Biochemist: Which surface does this binder cover? The target is a rubrerythrin diiron-binding domain-containing protein from unclassified Bdellovibrionales, and the sequence may be only one domain of it. The binder is a minibinder of 63 residues.
Target sequence: MQNVFDVIKEREKVMEQYYRDLVKKTTNQGIKSILLMIADEESKHFDHFESMKKQIANPEKSTLLVDSRKILKSLKQNKNITPINISQLELYEKIRDEEKRSEILFKDLANNENDRELKSIYDQVANEEHRHYLIMDEICEFIARPNDWVESPEFSNLDHY
Starting binder: SRERLERLEAELADLAQEFIELTDIGDTGAVDAHFDRFHDVMLESIAASKVVAEEEARERRRR

Predicted complex (target, then binder):
């Protein structure tokens, strides 16, 4: 039980570093803010399995997804076309894809686990990874769309608002 | 074993330190290989942690 918790903590430390390194490569202040919020969620530590059980019984409500989407909506609405290096899009995509691979891994672990408490830990980790995946996928879409905006003469496309 | 788990943990730390340099290179293949290695180390770490837990449980029952 404690050994698996330690592995999960090490995974979170590595992912935190990936996001902080990506911040160093990011110039858009809104996207930087989102990446820092993800890194901060990854930096949470559970000292013991019993501490994690308490948190599962009273889970802290995460606002990460809602707050990230507010920032992205603001960036899209202001049409703040900050030049973003499209060659760095692949770094965002690789981190996004790793979050999805990890989500799948922990969902599979949860499905095969008989210990209810450990199953709940795996599900919580997978849910956190799913949120990070969604945010990163939406950032990737935002980065990739500058060409669509420039090449779309039909600005009145109905969903622009 | 606990020794294998400790080696895997050290490898995770090494992977975290390598990423910043890879972001400067722009070699897609190197980035792909890095994340494949991270995922494999994660799988191995989880498997190793289960083996350690079973070994410790058996030792308590036999001692």
């Amino acid at each position: 039980m404690q050994n698996v918790f330690d592995v999960i903590k090490e995974r979170e430390k590595v992912m935190e570093q990936y996001y902080r390194d990506l911040v160093k490569k990011t110039t858009n202040q809104g996207i930087k803010s989102i990446l820092l919020m993800i890194a901060d969620e990854e930096s949470k530590h559970f000292d013991h399995f019993e501490s994690m059980k308490k948190q599962i019984a009273n889970p802290e409500k995460s606002t990460l997804l809602v707050d990230s989407r507010k920032i992205l909506k603001s960036l899209k609405q202001n049409k703040n076309i900050t030049p973003i290096n499209i060659s760095q899009l692949e770094l965002y995509e690789k981190i996004r894809d790793e979050e999805k691979r990890s989500e799948i891994l922990f969902k599979d672990l949860a499905n095969n686990e008989n210990d209810r408490e450990l199953k709940s830990i795996y599900d919580q980790v997978a849910n956190e990874e799913h949120r990070h995946y969604l945010i990163m996928d939406e950032i990737c879409e935002f980065i990739a769309r500058p060409n669509d905006w420039v090449e779309s003469p039909e600005f009145s496309n109905l969903d622009h608002y | 074993s606990r020794e294998r788990l400790e080696r895997l943990e050290a490898e995770l730390a090494d992977l975290a330190q390598e990423f910043i340099e890879l972001t400067d290179i722009g070699d897609t293949g190197a980035v792909d290989a890095h994340f494949d290695r991270f995922h494999d180390v994660m799988l191995e770490s989880i498997a190793a942690s289960k083996v350690v837990a079973e070994e410790e449980a058996r030792e308590r029952r036999r001692r």

Structural biologist: It covers a helical face. One strip runs from the target's Asn3 to Lys25, another from its Leu91 to Leu109, with Tyr122 at the edge. Greasy patches around Val7, Val14, Leu105 and Phe106 alternate with charges such as Arg11, Asp21, Lys94 and Arg101. Two binder helices lie on it. At the start, the binder's Phe35 sits against the target's Tyr18, Lys94 and Glu98, while the binder's Asp24, Asp32 and Asp36 form salt bridges with the target's Lys25, Lys94 and Arg101. Nothing here was measured in a lab: the structures are computed, and each effect is called from how a structure prediction model rates the interface.

Biochemist: The first round is p.Ala16Gly + p.Ile20Pro + p.His39Phe + p.Met42Ser. Ala16 touches the target's Val14 and Gln17, Ile20 its Asp21, His39 its Arg101 and Leu105, and Met42 its Arg11. Does this variant still hold onto the target as well as before?

Structural biologist: Yes, and even better, by prediction, so all four edits join the parent. Ser42 now hydrogen-bonds to the target's Arg11, and the binder's Thr23 gains hydrogen bonds to Asp21 and Lys25. Phe39 keeps both of its neighbours, Pro20 moves to Gln17, and Gly16 has little contact left. The added polar contacts may help, but the round can't credit any single edit.

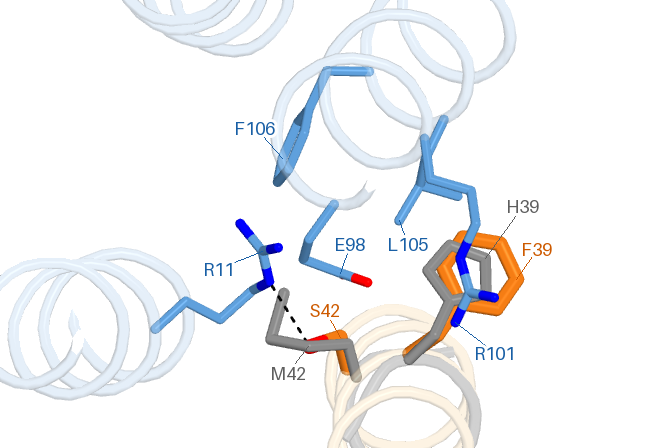
Close-up of p.His39Phe and p.Met42Ser, with the old side chains gray, the new ones orange and the target's Arg11, Glu98, Arg101, Leu105 and Phe106 blue. The close-ups each come from a single predicted structure, whose polar contacts are dashed; only those that persist from model to model count as bonds in the text.

Biochemist: Next is p.Phe39Gln, on a residue that lies against the target's Arg101 and Leu105. Predict the outcome on complex formation with the target.

Structural biologist: It is predicted to leave complex formation unaffected, and the parent stays. Gln39 still touches Arg101 but gives up Leu105. Small gains elsewhere, including a hydrogen bond from the binder's Glu56 to the target's Asn3, may offset that loss.

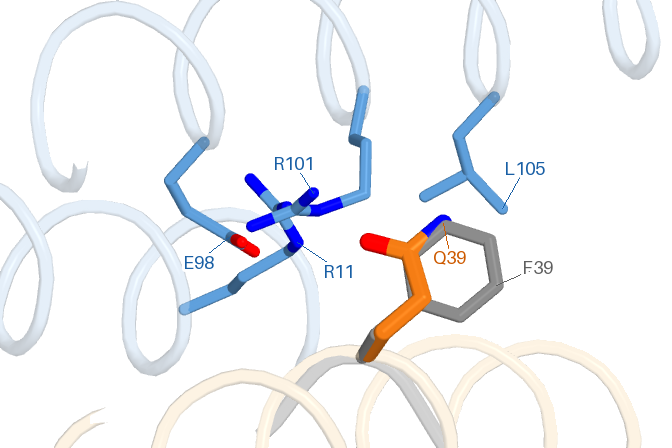
Close-up of p.Phe39Gln beside the target's Arg11, Glu98, Arg101 and Leu105.

Biochemist: Now p.Leu5Phe + p.Leu12Gln + p.Phe39Ala + p.Ser49Pro. Leu5 touches the target's Asn3, Leu12 its Glu10, Phe39 its Arg101 and Leu105, and Ser49 its Asn3 and Val4. Does the set raise, lower or preserve binding?

Structural biologist: It lowers it, and by a large margin in the prediction, so the parent is unchanged. The binder shifts on the target. Phe5 and Gln12 each reach one more residue, Val7 and Arg11, but Ala39 loses Leu105 and Pro49 loses Asn3. Proline within a helix often disturbs it, so Pro49 is a suspect, though nothing here isolates it.

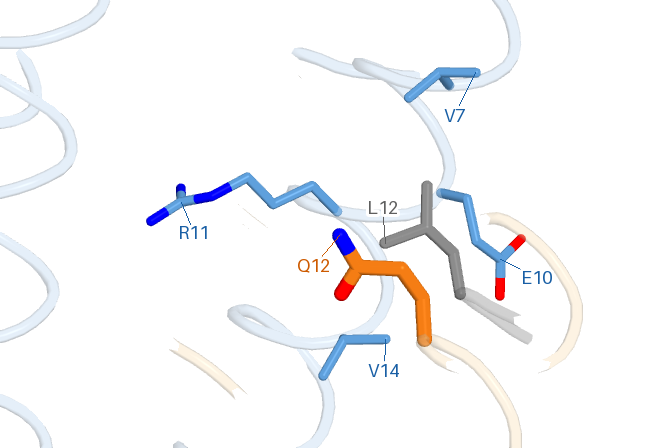
Close-up of p.Leu12Gln beside the target's Val7, Glu10, Arg11 and Val14.

Biochemist: p.Arg2Tyr + p.Phe39Tyr comes next. Arg2 hydrogen-bonds to the target's Asn3, and Phe39 covers Arg101 and Leu105. Is it an upgrade?

Structural biologist: No, more of a sidegrade, as predicted; the parent stays. Tyr2 makes no lasting contact, while Tyr39 keeps both of Phe39's. Tyrosine is still a large aromatic ring, which probably explains why position 39 accepts it.

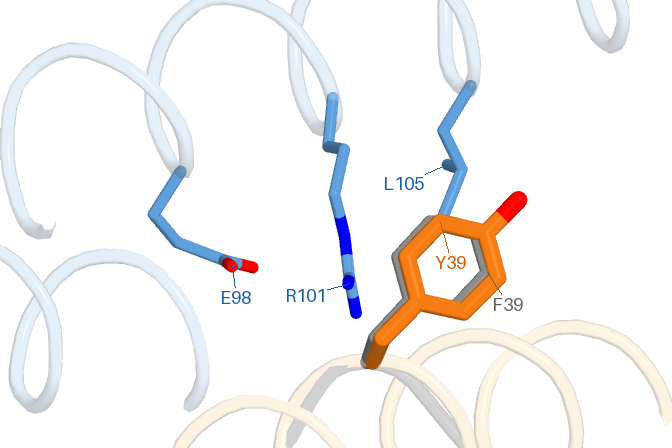
Close-up of p.Phe39Tyr beside the target's Glu98, Arg101 and Leu105.

Biochemist: Then p.Phe19Met + p.Pro20Lys. Phe19 lies on the target's Tyr18 and Asp21, Pro20 on its Gln17. Where does the variant stand relative to the parent in binding the target?

Structural biologist: Far behind it, by prediction, so neither edit is kept. The pose moves, Met19 is left with only a marginal contact at Val14, and Lys20 has none. Losing the aromatic ring beside Tyr18 is a plausible cause, but the two edits came together.

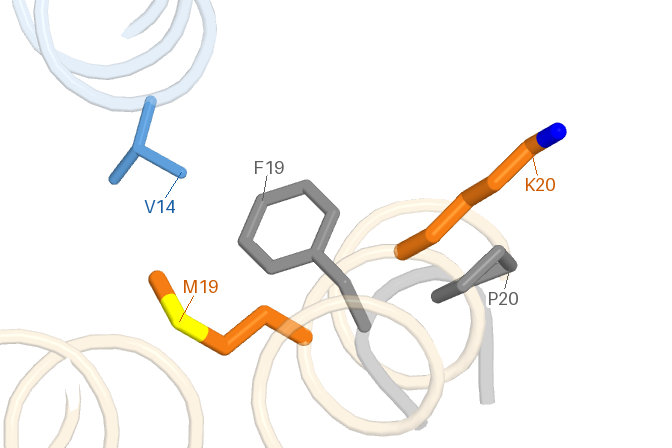
Close-up of p.Phe19Met and p.Pro20Lys near the target's Val14, with the old binder laid onto the new pose.

Biochemist: A single edit, p.Ser42Lys. Ser42 hydrogen-bonds to the target's Arg11. Does the edit make this a better binder?

Structural biologist: No, a much worse one in the prediction, and Ser42 stays. The model no longer places the binder with any certainty, so there are no new contacts to read. The likely problem is charge: lysine brings a second positive group up to Arg11.

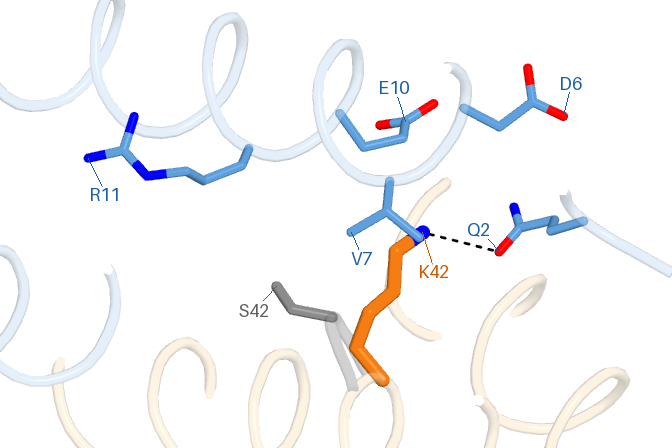
Close-up of p.Ser42Lys beside the target's Gln2, Asp6, Val7, Glu10 and Arg11.

Biochemist: p.Ser45Val + p.Ser49Met adds greasy bulk. Ser45 touches the target's Val7, and Ser49 touches Asn3 and Val4. Does this variant hold on as well as before?

Structural biologist: No, it is predicted to hold on less well, and the parent stands. Both new side chains keep the old neighbours, yet the pose shifts and the binder's Arg2 loses its hydrogen bond to Asn3. The extra bulk may push the helix away, though the pair can't say which residue does it.

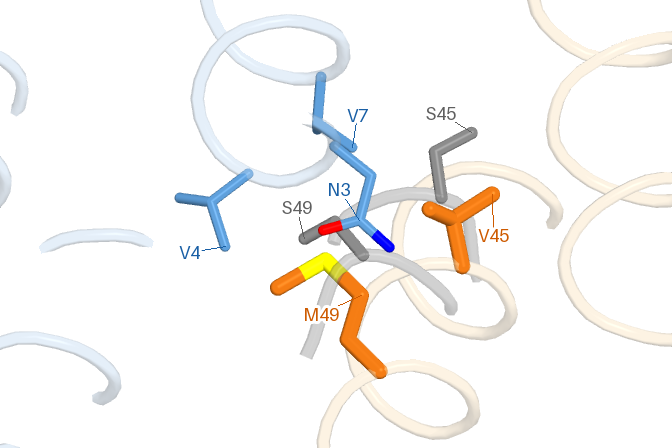
Close-up of p.Ser45Val and p.Ser49Met beside the target's Asn3, Val4 and Val7.

Biochemist: Now p.Phe19Leu + p.Phe39His. Phe19 rests on the target's Tyr18 and Asp21, Phe39 on its Arg101 and Leu105. What is the predicted outcome for complex formation?

Structural biologist: Complex formation is predicted to be disfavoured, so both phenylalanines remain. Leu19 keeps Tyr18 and swaps Asp21 for Leu91. His39 keeps only Arg101, and Thr23 loses its hydrogen bond to Asp21. Less aromatic surface at position 19 may contribute, but the edits aren't separated.

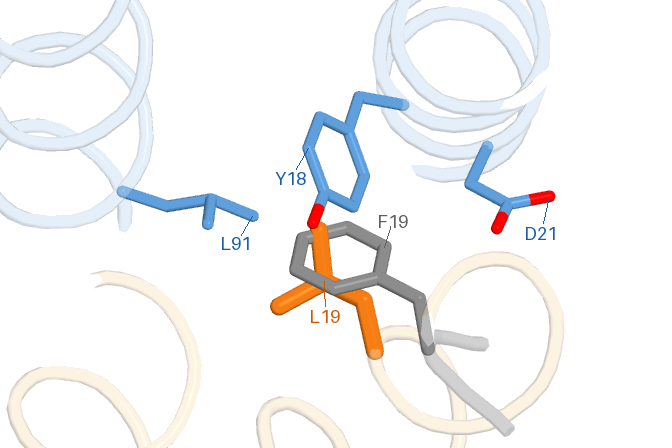
Close-up of p.Phe19Leu beside the target's Tyr18, Asp21 and Leu91.

Biochemist: p.Pro20Lys returns, this time alone. Pro20 touches the target's Gln17. Does the edit raise, lower or preserve binding?

Structural biologist: It lowers it, according to the prediction, and Pro20 stays. Lys20 does reach the oppositely charged Asp21, but Thr23 loses its hydrogen bonds to both Asp21 and Lys25. That trade is probably the cost. The drop is smaller than when Met19 came along, which hints that Met19 adds harm of its own.

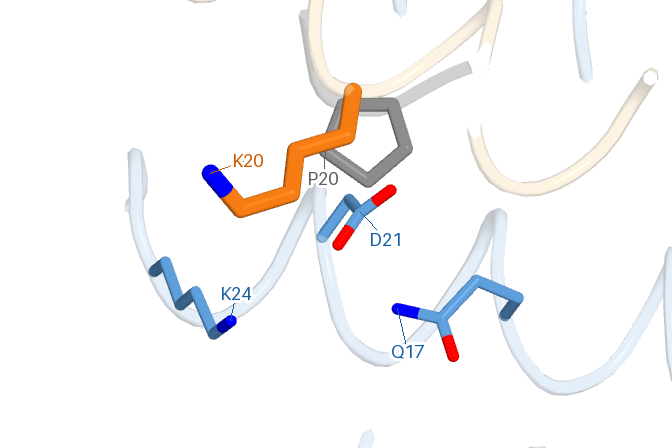
Close-up of p.Pro20Lys beside the target's Gln17, Asp21 and Lys24.

Biochemist: Four edits now: p.Asp24Arg + p.Asp36Asn + p.Ile46Met + p.Glu56Asp. Asp24 has a salt bridge with the target's Lys25 but also sits near its Asp21. Asp36 has a salt bridge with Arg101, Ile46 covers Phe106 and Leu109, and Glu56 is only loosely near Asn3. Is the set an upgrade?

Structural biologist: No, a severe downgrade by prediction, and none is carried forward. The model finds no arrangement it trusts. Arg24 would face Lys25 with like charge, and Asn36 lacks the charge to pair with Arg101, so lost salt bridges are a reasonable guess. The four can't be told apart.

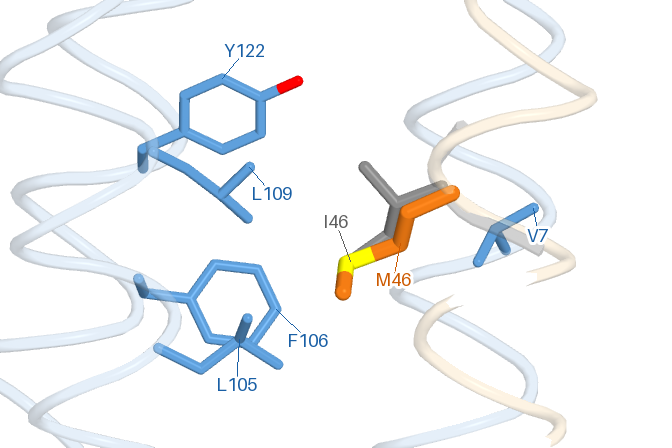
Close-up of p.Ile46Met beside the target's Val7, Leu105, Phe106, Leu109 and Tyr122, with the variant laid onto the earlier design's pose.

Biochemist: p.Glu9Ala next. Glu9 lies against the target's Val7, with its charge close to the like-charged Asp6. Where does the variant stand relative to the parent?

Structural biologist: Level with it, as predicted, so Glu9 stays for now. Ala9 grazes Glu10 and nothing more. Relief from the charge clash may be cancelled by the lost contact with Val7.

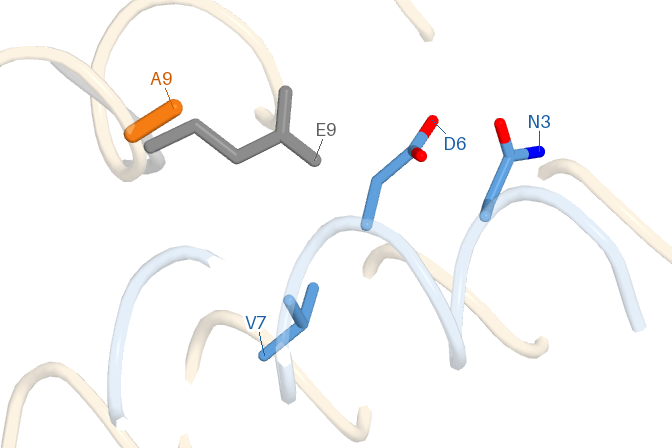
Close-up of p.Glu9Ala beside the target's Asn3, Asp6 and Val7.

Biochemist: p.Phe35Tyr adds just a hydroxyl. Phe35 packs among the target's Tyr18, Lys94 and Glu98, and its backbone hydrogen-bonds to Arg101. Does the edit make this a better binder?

Structural biologist: No, a far worse one in the prediction, and Phe35 is kept. No reliable pose comes out, so the contacts can't show why. The added polar group may simply not fit a spot that phenylalanine fills.

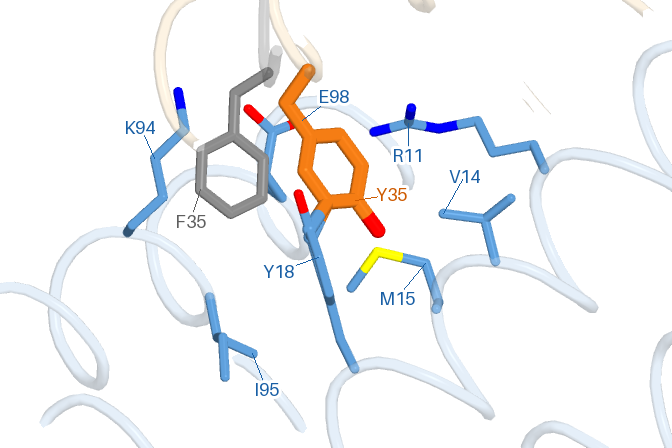
Close-up of p.Phe35Tyr beside the target's Arg11, Val14, Met15, Tyr18, Lys94, Ile95 and Glu98.

Biochemist: p.Leu43Val + p.Ser45Ala. Leu43 touches the target's Leu105, and Ser45 touches Val7. Does this variant hold onto the target as well as before?

Structural biologist: Yes, and even better, by prediction; both edits enter the parent. Val43 still meets Leu105 and Ala45 still meets Val7, so the contacts don't explain the gain. Ala45 does put a nonpolar group against a nonpolar neighbour, which may help, but the credit belongs to the pair.

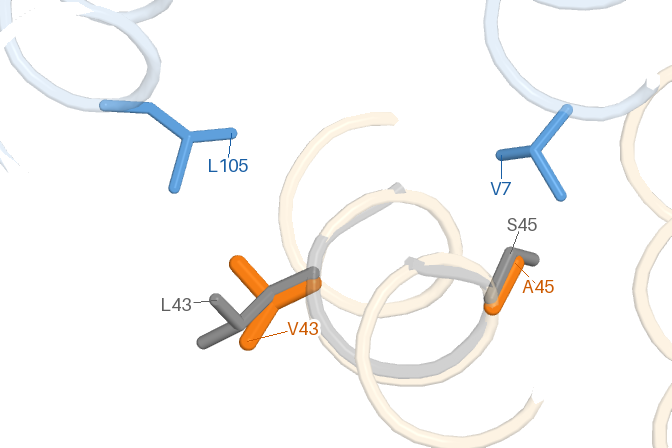
Close-up of p.Leu43Val and p.Ser45Ala beside the target's Val7 and Leu105.

Biochemist: With that parent, p.Glu9Ala is tried again. Glu9 still touches Val7 and still sits near Asp6. Predict the outcome on complex formation.

Structural biologist: Again, it is predicted to leave complex formation unaffected, and the parent keeps Glu9. Ala9 has only a faint contact with Glu10. The new residues at 43 and 45 don't change the verdict: removing the charge without filling the space seems to gain nothing.

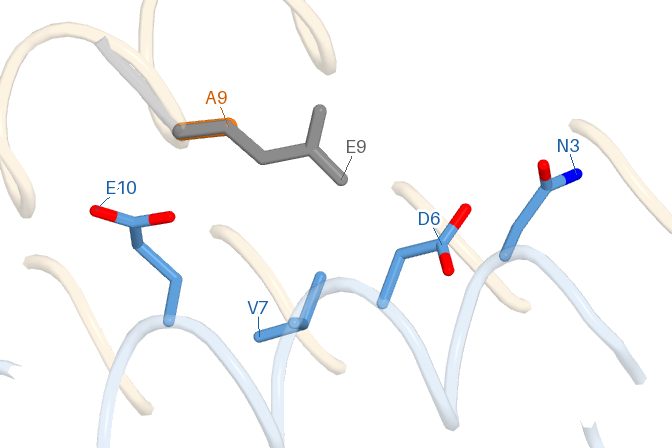
Close-up of p.Glu9Ala in the newer parent, beside the target's Asn3, Asp6, Val7 and Glu10.

Biochemist: p.Arg2Val removes the side chain that hydrogen-bonds to the target's Asn3. Does it raise, lower or preserve binding?

Structural biologist: It preserves it, in the prediction, and the parent keeps Arg2. Val2 has no stable contact with the target. The hydrogen bond to Asn3 therefore looks dispensable, perhaps because it sits at the end of the interface.

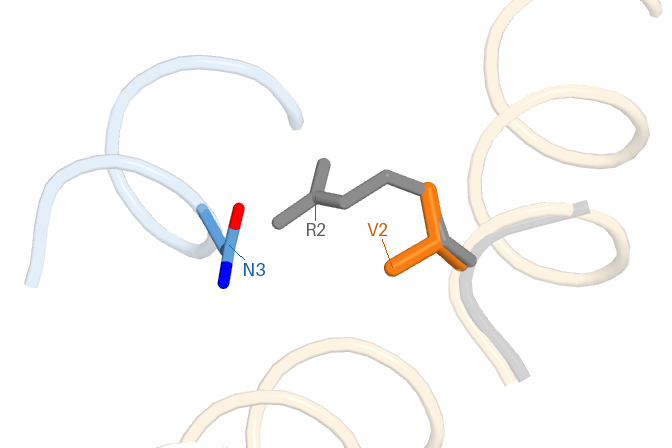
Close-up of p.Arg2Val beside the target's Asn3.

Biochemist: Position 9 once more, now p.Glu9Ile. The glutamate touches Val7 and has Asp6's like charge nearby. Is this an upgrade?

Structural biologist: Yes, a predicted upgrade, and Ile9 joins the parent. It touches the target's Asp6, Val7 and Glu10, and the binder's Ala13 now meets Glu10 too. Alanine also removed the charge without benefit, so the likely gain is isoleucine's greasy bulk against Val7.

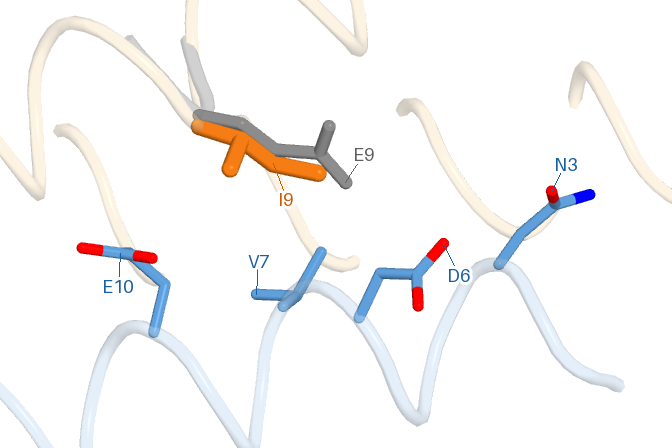
Close-up of p.Glu9Ile beside the target's Asn3, Asp6, Val7 and Glu10.

Biochemist: p.Val31Tyr + p.Lys50Ala. Val31 only brushes the target's Leu91 and Lys94, and Lys50 only brushes Leu109 and Tyr122. Where does this variant stand relative to the parent?

Structural biologist: Behind it, by prediction, so both edits are dropped. Tyr31 finds Tyr18, but the pose shifts: Ile9 leaves Asp6 and Val7, and Arg2 loses Asn3. The large ring may displace the binder, though Ala50 changed as well.

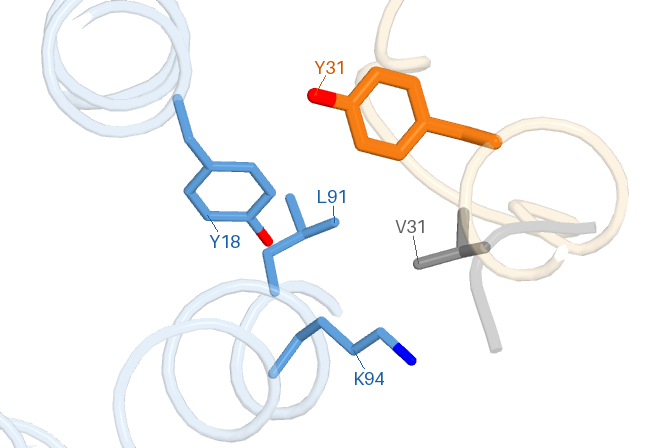
Close-up of p.Val31Tyr beside the target's Tyr18, Leu91 and Lys94.

Biochemist: And p.Leu12Asp + p.Phe35Tyr. Leu12 rests on the target's Glu10. Phe35 packs on Tyr18, Lys94, Ile95 and Glu98, with its backbone hydrogen-bonded to Arg101. Does this make a better binder?

Structural biologist: No, a far worse one, as predicted, and the parent stands. The binder shifts, Asp12 ends up on Val7, and Tyr35 keeps Tyr18 but loses Lys94, Ile95, Glu98 and the backbone hydrogen bond. Tyr35 alone was already very damaging, so it probably accounts for much of this; Asp12's share is unknown.

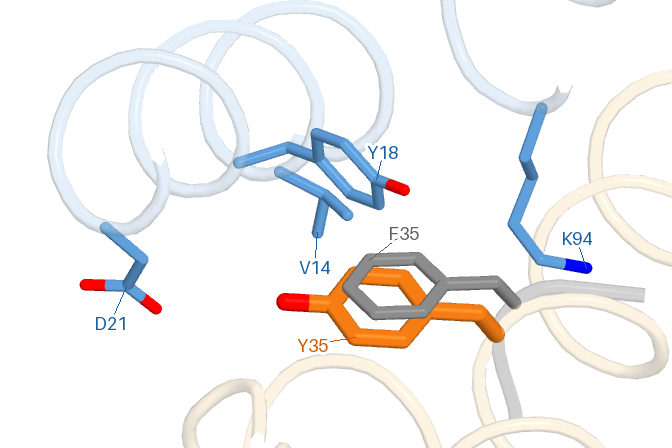
Close-up of p.Phe35Tyr beside the target's Val14, Tyr18, Asp21 and Lys94, with the old binder laid onto the new pose.

Biochemist: So which design is the overall best?

Structural biologist: The parent that took up Ile9. It carries Gly16, Pro20, Phe39, Ser42, Val43, Ala45 and Ile9, and is predicted to be far better than the start, with a confidently modelled interface. Whether it binds in reality is unknown.
Best design: SRERLERLIAELADLGQEFPELTDIGDTGAVDAHFDRFFDVSVEAIAASKVVAEEEARERRRR

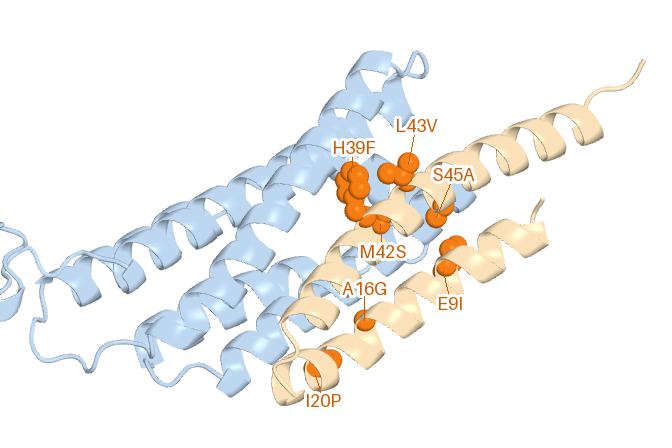
The whole final complex, with the target pale blue, the binder pale orange and the side chains that differ from the start shown as orange spheres.

Biochemist: What does this target want from a binder?

Structural biologist: The predictions favor phenylalanine at binder position 35, against the target's Tyr18, Lys94 and Glu98; even tyrosine is poorly tolerated. Phenylalanine also looks best at 19, though leucine and methionine were only tried alongside other edits. Position 9 wants a greasy side chain with some bulk near Val7, since alanine is merely neutral. Position 42, facing Arg11, suits small, polar serine and should not carry a positive charge.

At position 20, proline is favored over lysine, which costs Thr23 its hydrogen bonds. Val43 and Ala45 work as a pair against Leu105 and Val7, while valine at 45 together with methionine at 49 does worse. Keeping Asp24 and Asp36 opposite Lys25 and Arg101 is sensible, but their loss was only seen within a larger set. Positions 2 and 39 are forgiving: valine is neutral at 2, glutamine is neutral at 39, and so is tyrosine at both together. Effort is better spent elsewhere.